# Fitting an antibody to a nucleotidyltransferase

The surface this antibody covers on its target, a nucleotidyltransferase, includes a helical face with exposed aromatic and acidic side chains, along with neighboring strands and loops that mix charged and nonpolar residues.

Target sequence: MEILLSALELIKNSSQELKSRFHLQSIGVFGSSARGEEDSDSDVDVLVEFEEGYVTFDNYADLMFHLEDLTGRKVDLATPDALHPRLKDRILEETVYA

Starting antibody Fv: VH: EVQLVQSGAEVKKPGASVKVSCKASGYTFTDYVMHWVRQAPGQGLEWIGGIVPGIGRTKYRQKFQGRVTMTADTSTSTVYMELSSLRSEDTAVYYCARFGLYFGPGSYSDERFVWGQGTLVTVSS VL: DVQVTQSPSSLSASVGDRVTITCRSSQSLQNIMGRNYLSWYLHKPGKAPQLLIYEASNRASGVPDRFSGSGSGTDFTLTISSLQPEDFATYYCMQDYRQSATFGQGTKVEIK

Folding the sequences together gives this model.
């Protein structure tokens, strides 16, 4: 059996490089990855906040593809202002930041 | 008005390559992924791959990996799909299409879905 | 790699019949916000695919109200409440979750 790092561990190990390359104020995981309930088929739910001036489609897409390469899993990449208002507080509270 | 206009029909011999163009207008070209989809006679719709035009990042269906190259020219708002080592089963209508991943206003309506008119590529043996 | 499987592959029906086509995904197509990245297309030879339903249940602009979509997660249904002669076509479901796409194998609807 191969031992795999969790999505959170992989992101934490790269957090300074991610923040520098993609101009992030913060990056964290929520959902099943944050609760330790992920499996190899689960999507990875990632919450990110970009530095001012870097909220662009190119940066968003490049980060999403990079995280999928890093984790080997499908990534659902969200920003706080894109979250549905009814879910935002719960997601922010459960997010484990890198 | 959002439009995707493709290059004209092509006839090729086995072993050749084809390059189909798709010119976009009426929207911010770099805000959407552009995809290529084909349909061979008697077959279903088949996704080939997609490109993020601004950064040039591509993802291809595994069966086309190694034979397909997608590129974008942001100065002309044009994407290209090149398919090499052509075989008779590559005879199909090839479509460019805008759908899927988007970041910005309007991403949550049917307006994000746009198709080109199609390009017939015939590979005669 | 997300697979989507349609059923049936073909059917014959009379004008006025209710037609139901199903699509099943190997993975959930629903995000944390409840959106389902599943669409339905009508395709006739010589024409680009026509969007009927997006995000599982939303009718695209100009699509007659006899077309409806339902389902979430992995199981989705297209319904034509009263089949018309112009509805003779092949129907596809498509997932476009994130950065790739997958089409079902298609359902050919033949008017008897």
């Amino acid at each position: 059996m191969e031992i795999l790092l969790s999505a959170l561990e992989l992101i934490k190990n790269s957090s300074q490089e991610l923040k520098s390359r993609f101009h992030l104020q913060s990056i964290g995981v929520f959902g099943s990855s944050a609760r330790g309930e992920e499996d190899s088929d689960s999507d990875v739910d990632v919450l990110v906040e970009f530095e001012e001036g870097y909220v662009t489609f190119d940066n968003y897409a490049d980060l999403m593809f990079h995280l999928e390469d890093l984790t080997g899993r499908k990534v659902d990449l969200a920003t706080p202002d894109a979250l549905h208002p009814r879910l935002k507080d719960r997601i922010l509270e459960e997010t484990v930041y890198a | 008005e959002v439009q995707l206009v493709q290059s004209g029909a092509e006839v090729k011999k086995p072993g050749a390559s084809v390059k189909v163009s798709c010119k976009a207008s009426g929207y911010t070209f770099t805000d959407y992924v552009m995809h290529w989809v084909r349909q061979a006679p008697g077959q279903g719709l088949e996704w080939i791959g997609g490109i993020v035009p601004g950064i040039g990042r591509t993802k291809y269906r595994q069966k086309f990996q190694g034979r397909v190259t997608m590129t974008a020219d942001t100065s002309t708002s044009t994407v290209y799909m090149e398919l090499s080592s052509l075989r008779s089963e590559d005879t199909a209508v090839y479509y460019c299409a805008r759908f899927g991943l988007y970041f910005g206003p309007g991403s949550y309506s049917d307006e994000r879905f746009v198709w080109g008119q199609g390009t017939l590529v015939t590979v005669s043996s | 790699d997300v697979q989507v499987t349609q059923s049936p592959s073909s059917l014959s029906a009379s004008v006025g019949d209710r037609v139901t086509i199903t699509c099943r995904s190997s993975q959930s197509l629903q995000n944390i916000m409840g959106r389902n990245y599943l669409s339905w297309y009508l395709h006739k030879p010589g024409k680009a695919p026509q969007l009927l339903i997006y995000e599982a249940s939303n009718r695209a602009s100009g699509v007659p109200d006899r077309f409806s979509g339902s389902g979430s997660g992995t199981d989705f249904t297209l319904t034509i409440s009263s089949l018309q002669p112009e509805d003779f076509a092949t129907y596809y479901c498509m997932q476009d979750y994130r950065q790739s796409a997958t089409f079902g194998q298609g359902t050919k609807v033949e008017i008897k």

Binder residues carry the prefix VH or VL, and target residues have none. Numbering is sequential along each chain. Every verdict on binding is a prediction drawn from a modeled structure, and nothing is measured. Each candidate is made from, and compared with, the best design so far, called the parent sequence.

## The light-chain loops and CDR-H2

What happens when VL R98N puts a short, neutral side chain in CDR-L3? The mutation is predicted to be harmful. In the parent sequence, VL R98 forms a salt bridge with D43, lies against K74 and hydrogen-bonds to the backbone of V75. Asparagine lacks arginine's charge and reach, which may matter, but the candidate cannot be placed reliably enough to tell.

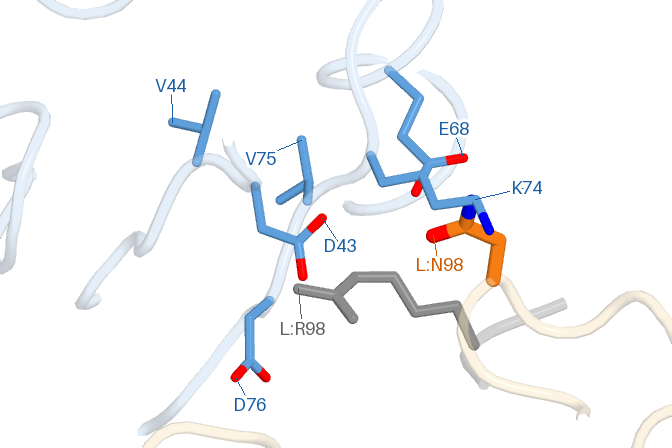
VL R98N is laid onto the parent's pose near D43, K74 and V75, with the old side chain gray, the new one orange and target residues blue. Dashes in these pictures mark polar contacts in a single prediction; the text counts only contacts that most of the models share.

How does CDR-H2 respond to VH G54S? The calculation strongly disfavors it. The glycine only grazes D58, and the serine candidate has no dependable pose. Glycine may be needed for its small size or its backbone flexibility, though the contacts do not establish either.

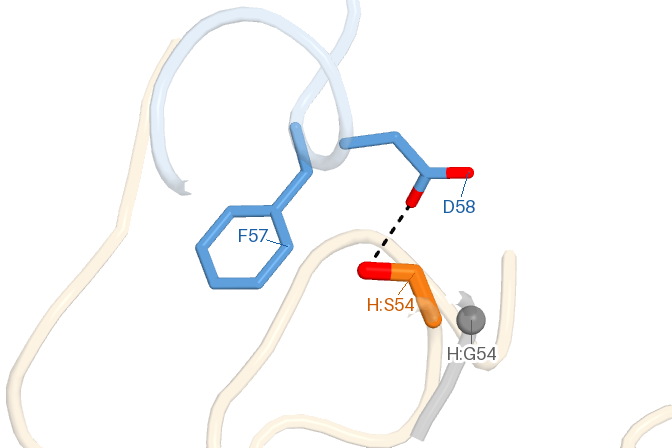
VH G54S is shown with F57 and D58.

Does it matter if VL N31Q lengthens an amide side chain in CDR-L1? The change is predicted to be harmless but brings no gain, so the parent sequence stays. Both amides merely brush D76, which suggests that neither contributes much.

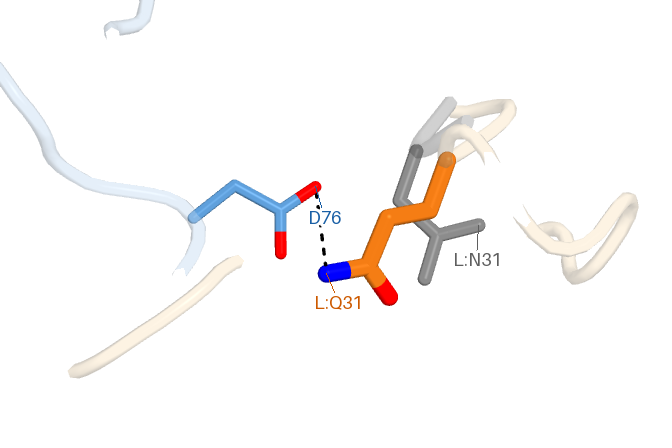
VL N31Q appears beside D76.

What comes of pairing VL I32F in CDR-L1 with VL Y97R in CDR-L3? This candidate is strongly favored by the calculation and becomes the parent sequence. Where isoleucine meets only F30, VL F32 spreads across F30, D76, A78, L83 and I91. The tyrosine's hydrogen bond to D43 gives way to salt bridges from VL R97 to D43 and D76. Elsewhere, VH V33 gains contact with F57.

The ring plausibly fills a largely nonpolar patch, while the arginine complements the neighboring acids. Because the mutations arrive together, neither can take the credit alone.

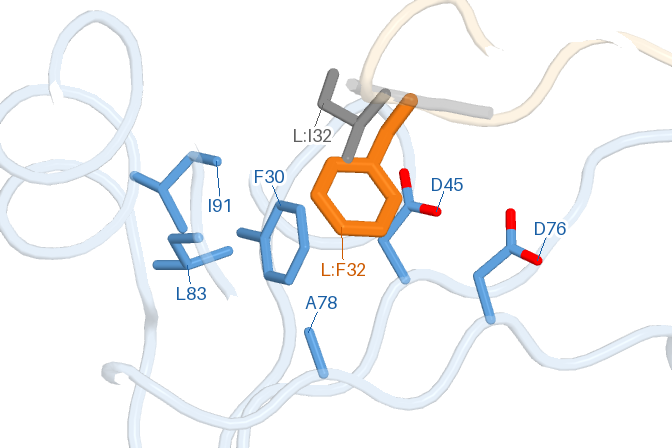
VL I32F is shown among F30, D76, A78, L83 and I91.

## CDR-H2 on the helical face, and CDR-L1

How does a polar ring fare in CDR-H2, with VH I55H? It is disfavored by the calculation. VH I55 rests against D58, A61 and D62. Histidine keeps D58 and hydrogen-bonds to D62 but loses A61. Nearby, VH V52 reaches D58, and the backbone of VH G54 forms a hydrogen bond to it. The added hydrogen bonds apparently do not repay the loss of isoleucine's fit, perhaps because polar groups must give up water to form them.

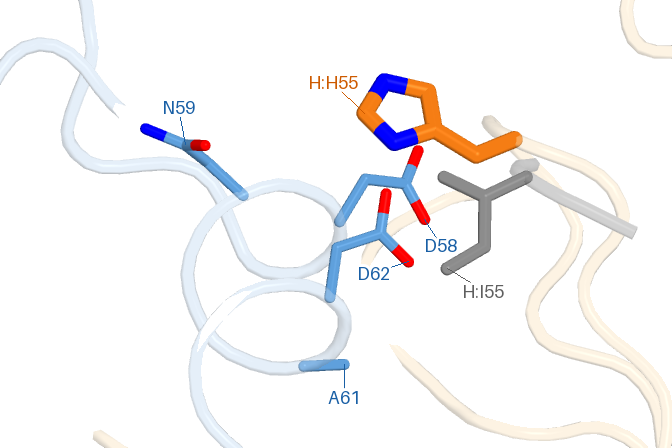
VH I55H is drawn with D58, A61 and D62.

What if VH R57L removes a charge while VL F32W enlarges a ring? Together they are predicted to be very harmful. In the parent sequence, VH R57 lies along F65 and forms a salt bridge with D69, while VL F32 occupies the patch around F30.

The candidate adopts a different pose. VH L57 lands on V55, T56, F57 and Y60, and VL W32 meets D69 and G72, hydrogen-bonding with D69. A lost salt bridge, an oversized ring or both could underlie the shift.

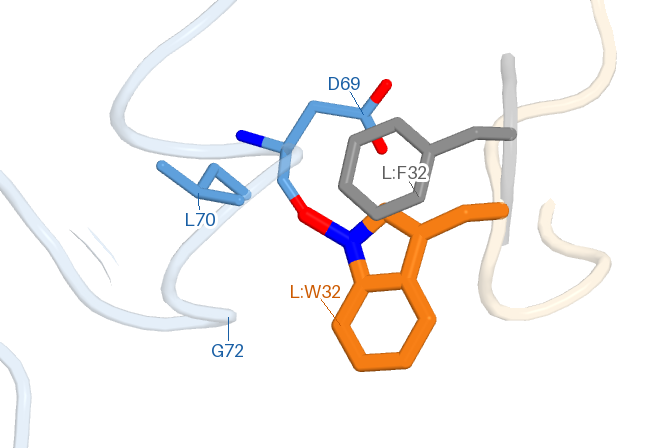
VL F32W is shown near D69, L70 and G72, with the old binder laid onto the new pose.

Can proline stand in for isoleucine, as VH I55P? The calculation disfavors this heavily. No trustworthy pose emerges, so the fate of the contacts with D58, A61 and D62 is unknown. Proline restricts the backbone and may distort the loop. Taken with the histidine result, this suggests that the site suits isoleucine's branched, nonpolar shape.

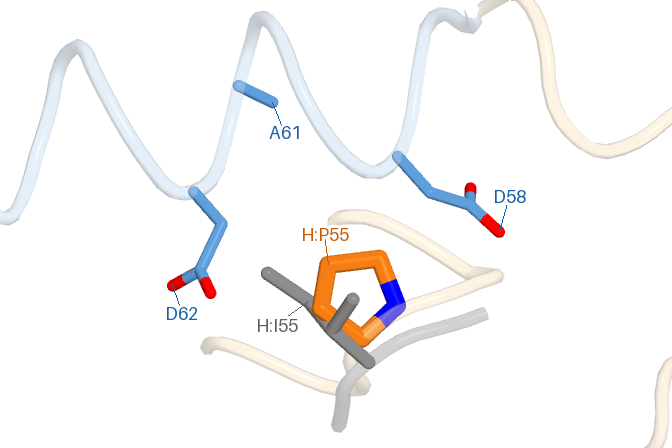
VH I55P appears with D58, A61 and D62.

## CDR-L3 between D43 and F65

What does VL R98H do in CDR-L3? It is predicted to be helpful and is carried forward. In the parent sequence, VL R98 forms salt bridges with D43 and D76 but also presses its positive charge close to K74. Histidine keeps contact with K74 and hydrogen-bonds to D43, while VH V33 loses its contact with F57.

A mostly neutral histidine may ease repulsion from K74, with VL R97 already there to pair with the acids. Neutrality alone is probably not enough, since asparagine is disfavored here, although that candidate lacks VL R97.

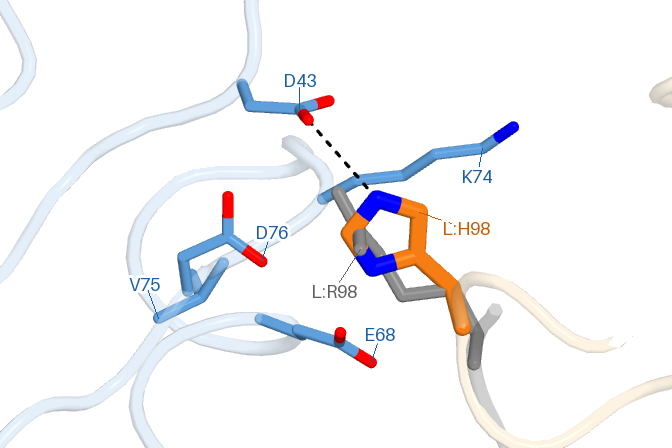
VL R98H is shown with D43, K74 and D76.

Next door, what is the effect of VL Q99F? The calculation favors it, and it joins the parent sequence. Glutamine touches M64 and F65, whereas phenylalanine touches only F65. VH K59 now meets F65 too, and VH V33 regains F57. Contact between aromatic rings may suit this spot better than an amide does, though the adjustments in VH could also contribute.

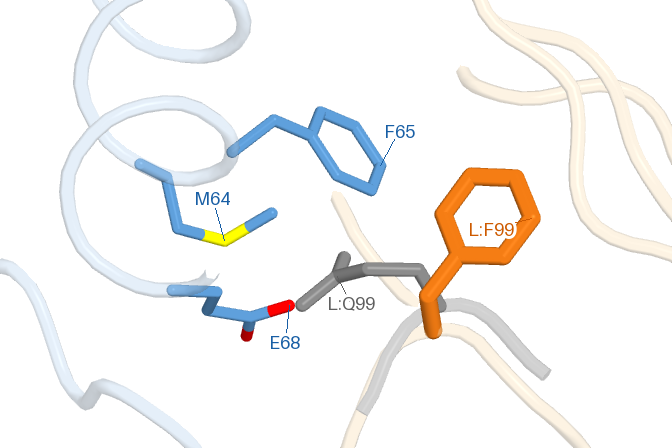
VL Q99F is drawn beside M64, F65 and E68.

How is a negative charge received, with VL H98D? This mutation is predicted to be harmful. Aspartate forms a salt bridge with K74, and VL F99 adds contacts with A61 and M64, but histidine's hydrogen bond to D43 disappears. The acidic D43 and D76 are nearby, so an acid that pairs with K74 may still suit the wider neighborhood poorly.

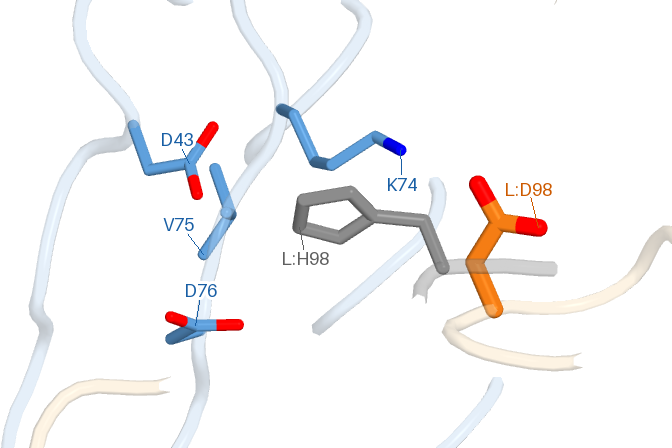
VL H98D appears among D43, K74, V75 and D76.

## CDR-H3 and CDR-H1 around F57

Does an aromatic ring in CDR-H3, from VH L101F, make a difference? The prediction is essentially unchanged, and leucine stays. Leucine contacts F57 and M64, and phenylalanine extends this to Y60 and A61. The contacts do not explain why the broader footprint earns nothing.

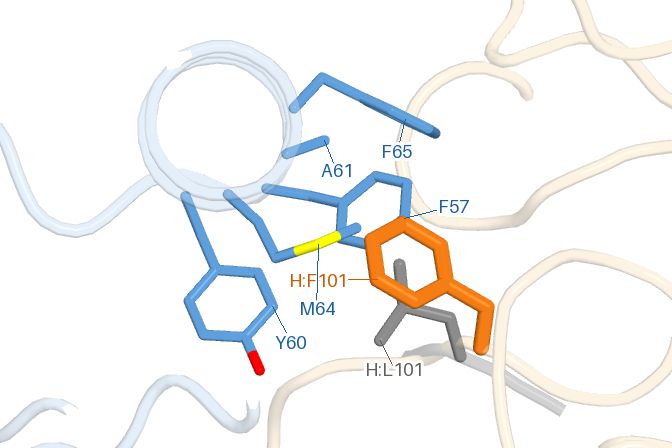
VH L101F is shown with F57, Y60, A61 and M64.

And if VH L101F comes with VH V33A in CDR-H1? The pair is neither favored nor disfavored, and it is not kept. The phenylalanine reaches Y60, A61 and F65 as well as leucine's partners, F57 and M64. Alanine retains only a trace of valine's contact with F57, and VL F32 loses a contact it has with D45 in the parent sequence. Gains and losses may cancel, or each may simply be small.

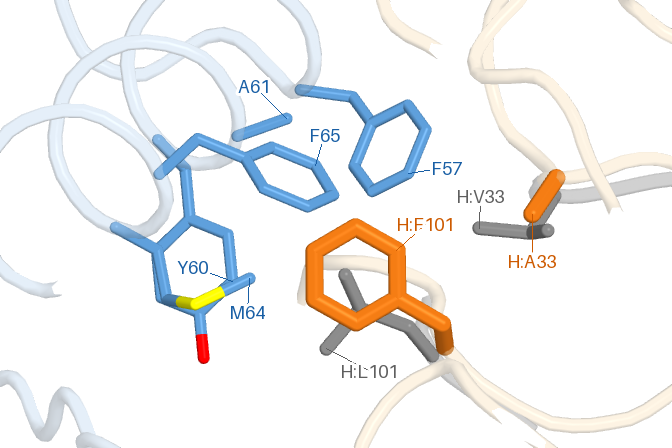
VH L101F and VH V33A are drawn with F57, Y60, M64 and F65.

## The light chain near L87 and K74

What follows from combining VL M33A with VL H98Y? The candidate is strongly disfavored by the calculation. Methionine lies against L83 and L87, while alanine scarcely reaches L87. Tyrosine preserves histidine's hydrogen bond to D43 and its contact with K74, and also leans on D43. Lost nonpolar contact at VL M33 is a plausible cause, but a cost from the bulkier tyrosine cannot be excluded.

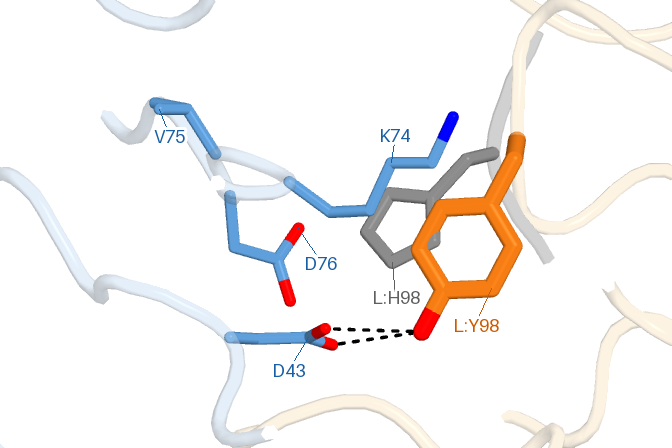
VL H98Y is shown near D43, K74 and D76.

## The heavy chain near D69 and F57

Can glutamine take arginine's place, as VH R57Q? The swap is predicted to be harmful. Both side chains rest on F65, but only arginine forms the salt bridge with D69. Since this mutation comes alone, it points more directly to that charge pair than the earlier candidate containing VH R57L does.

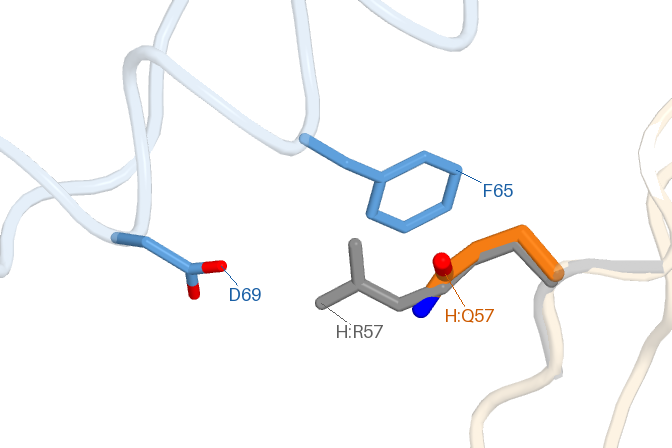
VH R57Q appears with F65 and D69.

What does a longer side chain do in CDR-H1, with VH V33L? It is predicted to be harmless, with no advantage, so valine remains. Leucine meets F57 just as valine does. Together with the candidate containing VH V33A, this suggests that the position tolerates nonpolar side chains of several sizes.

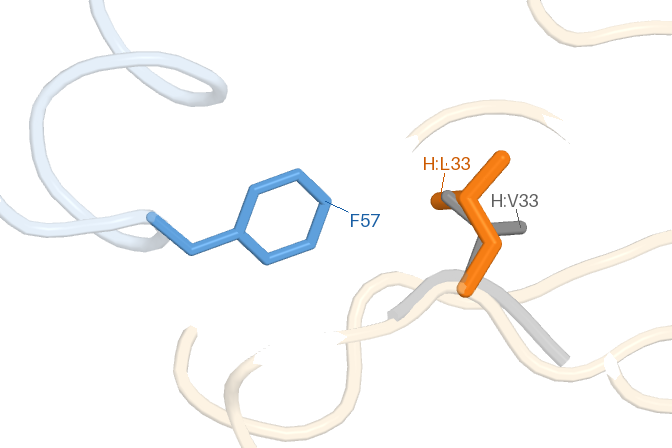
VH V33L is drawn beside F57.

## The whole interface

The best design carries VL I32F, Y97R, R98H and Q99F, with VH unchanged. The calculation strongly favors it over the start, and its interface is predicted with confidence.

Final sequence: VH: EVQLVQSGAEVKKPGASVKVSCKASGYTFTDYVMHWVRQAPGQGLEWIGGIVPGIGRTKYRQKFQGRVTMTADTSTSTVYMELSSLRSEDTAVYYCARFGLYFGPGSYSDERFVWGQGTLVTVSS VL: DVQVTQSPSSLSASVGDRVTITCRSSQSLQNFMGRNYLSWYLHKPGKAPQLLIYEASNRASGVPDRFSGSGSGTDFTLTISSLQPEDFATYYCMQDRHFSATFGQGTKVEIK

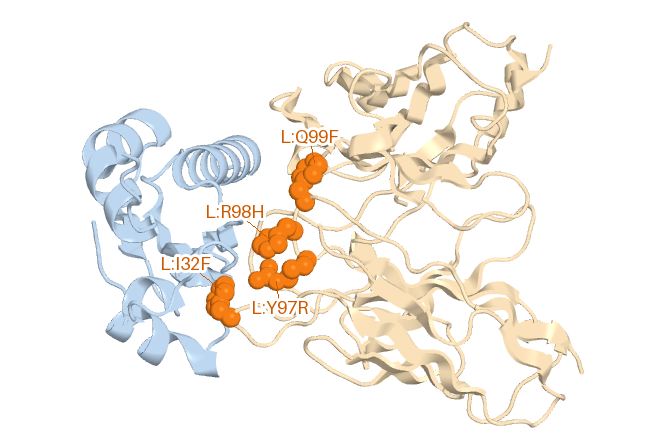
The final complex shows the target in pale blue and the binder in pale orange, with side chains that differ from the start as orange spheres.

On the target's strands and loops, the predictions favor phenylalanine at VL 32 against F30, A78, L83 and I91, together with arginine at VL 97 for D43 and D76. VL M33 extends the nonpolar contact to L87, though none of these residues is tested alone. Between the opposite charges of D43 and K74, the preferred residue at VL 98 is histidine, which can hydrogen-bond while staying mostly neutral.

On the helical face, the predictions favor an aromatic ring at VL 99 against F65, isoleucine at VH 55 over A61, glycine at VH 54 and arginine at VH 57 paired with D69. VH V52, L101 and F103 supply nonpolar contact around F57, where extra bulk at VH 33 or VH 101 brings no predicted gain.

The calculation argues against serine at VH 54, histidine or proline at VH 55, removing the charge at VH 57, and asparagine or aspartate at VL 98. A new hydrogen bond or salt bridge is best weighed against the contacts it displaces.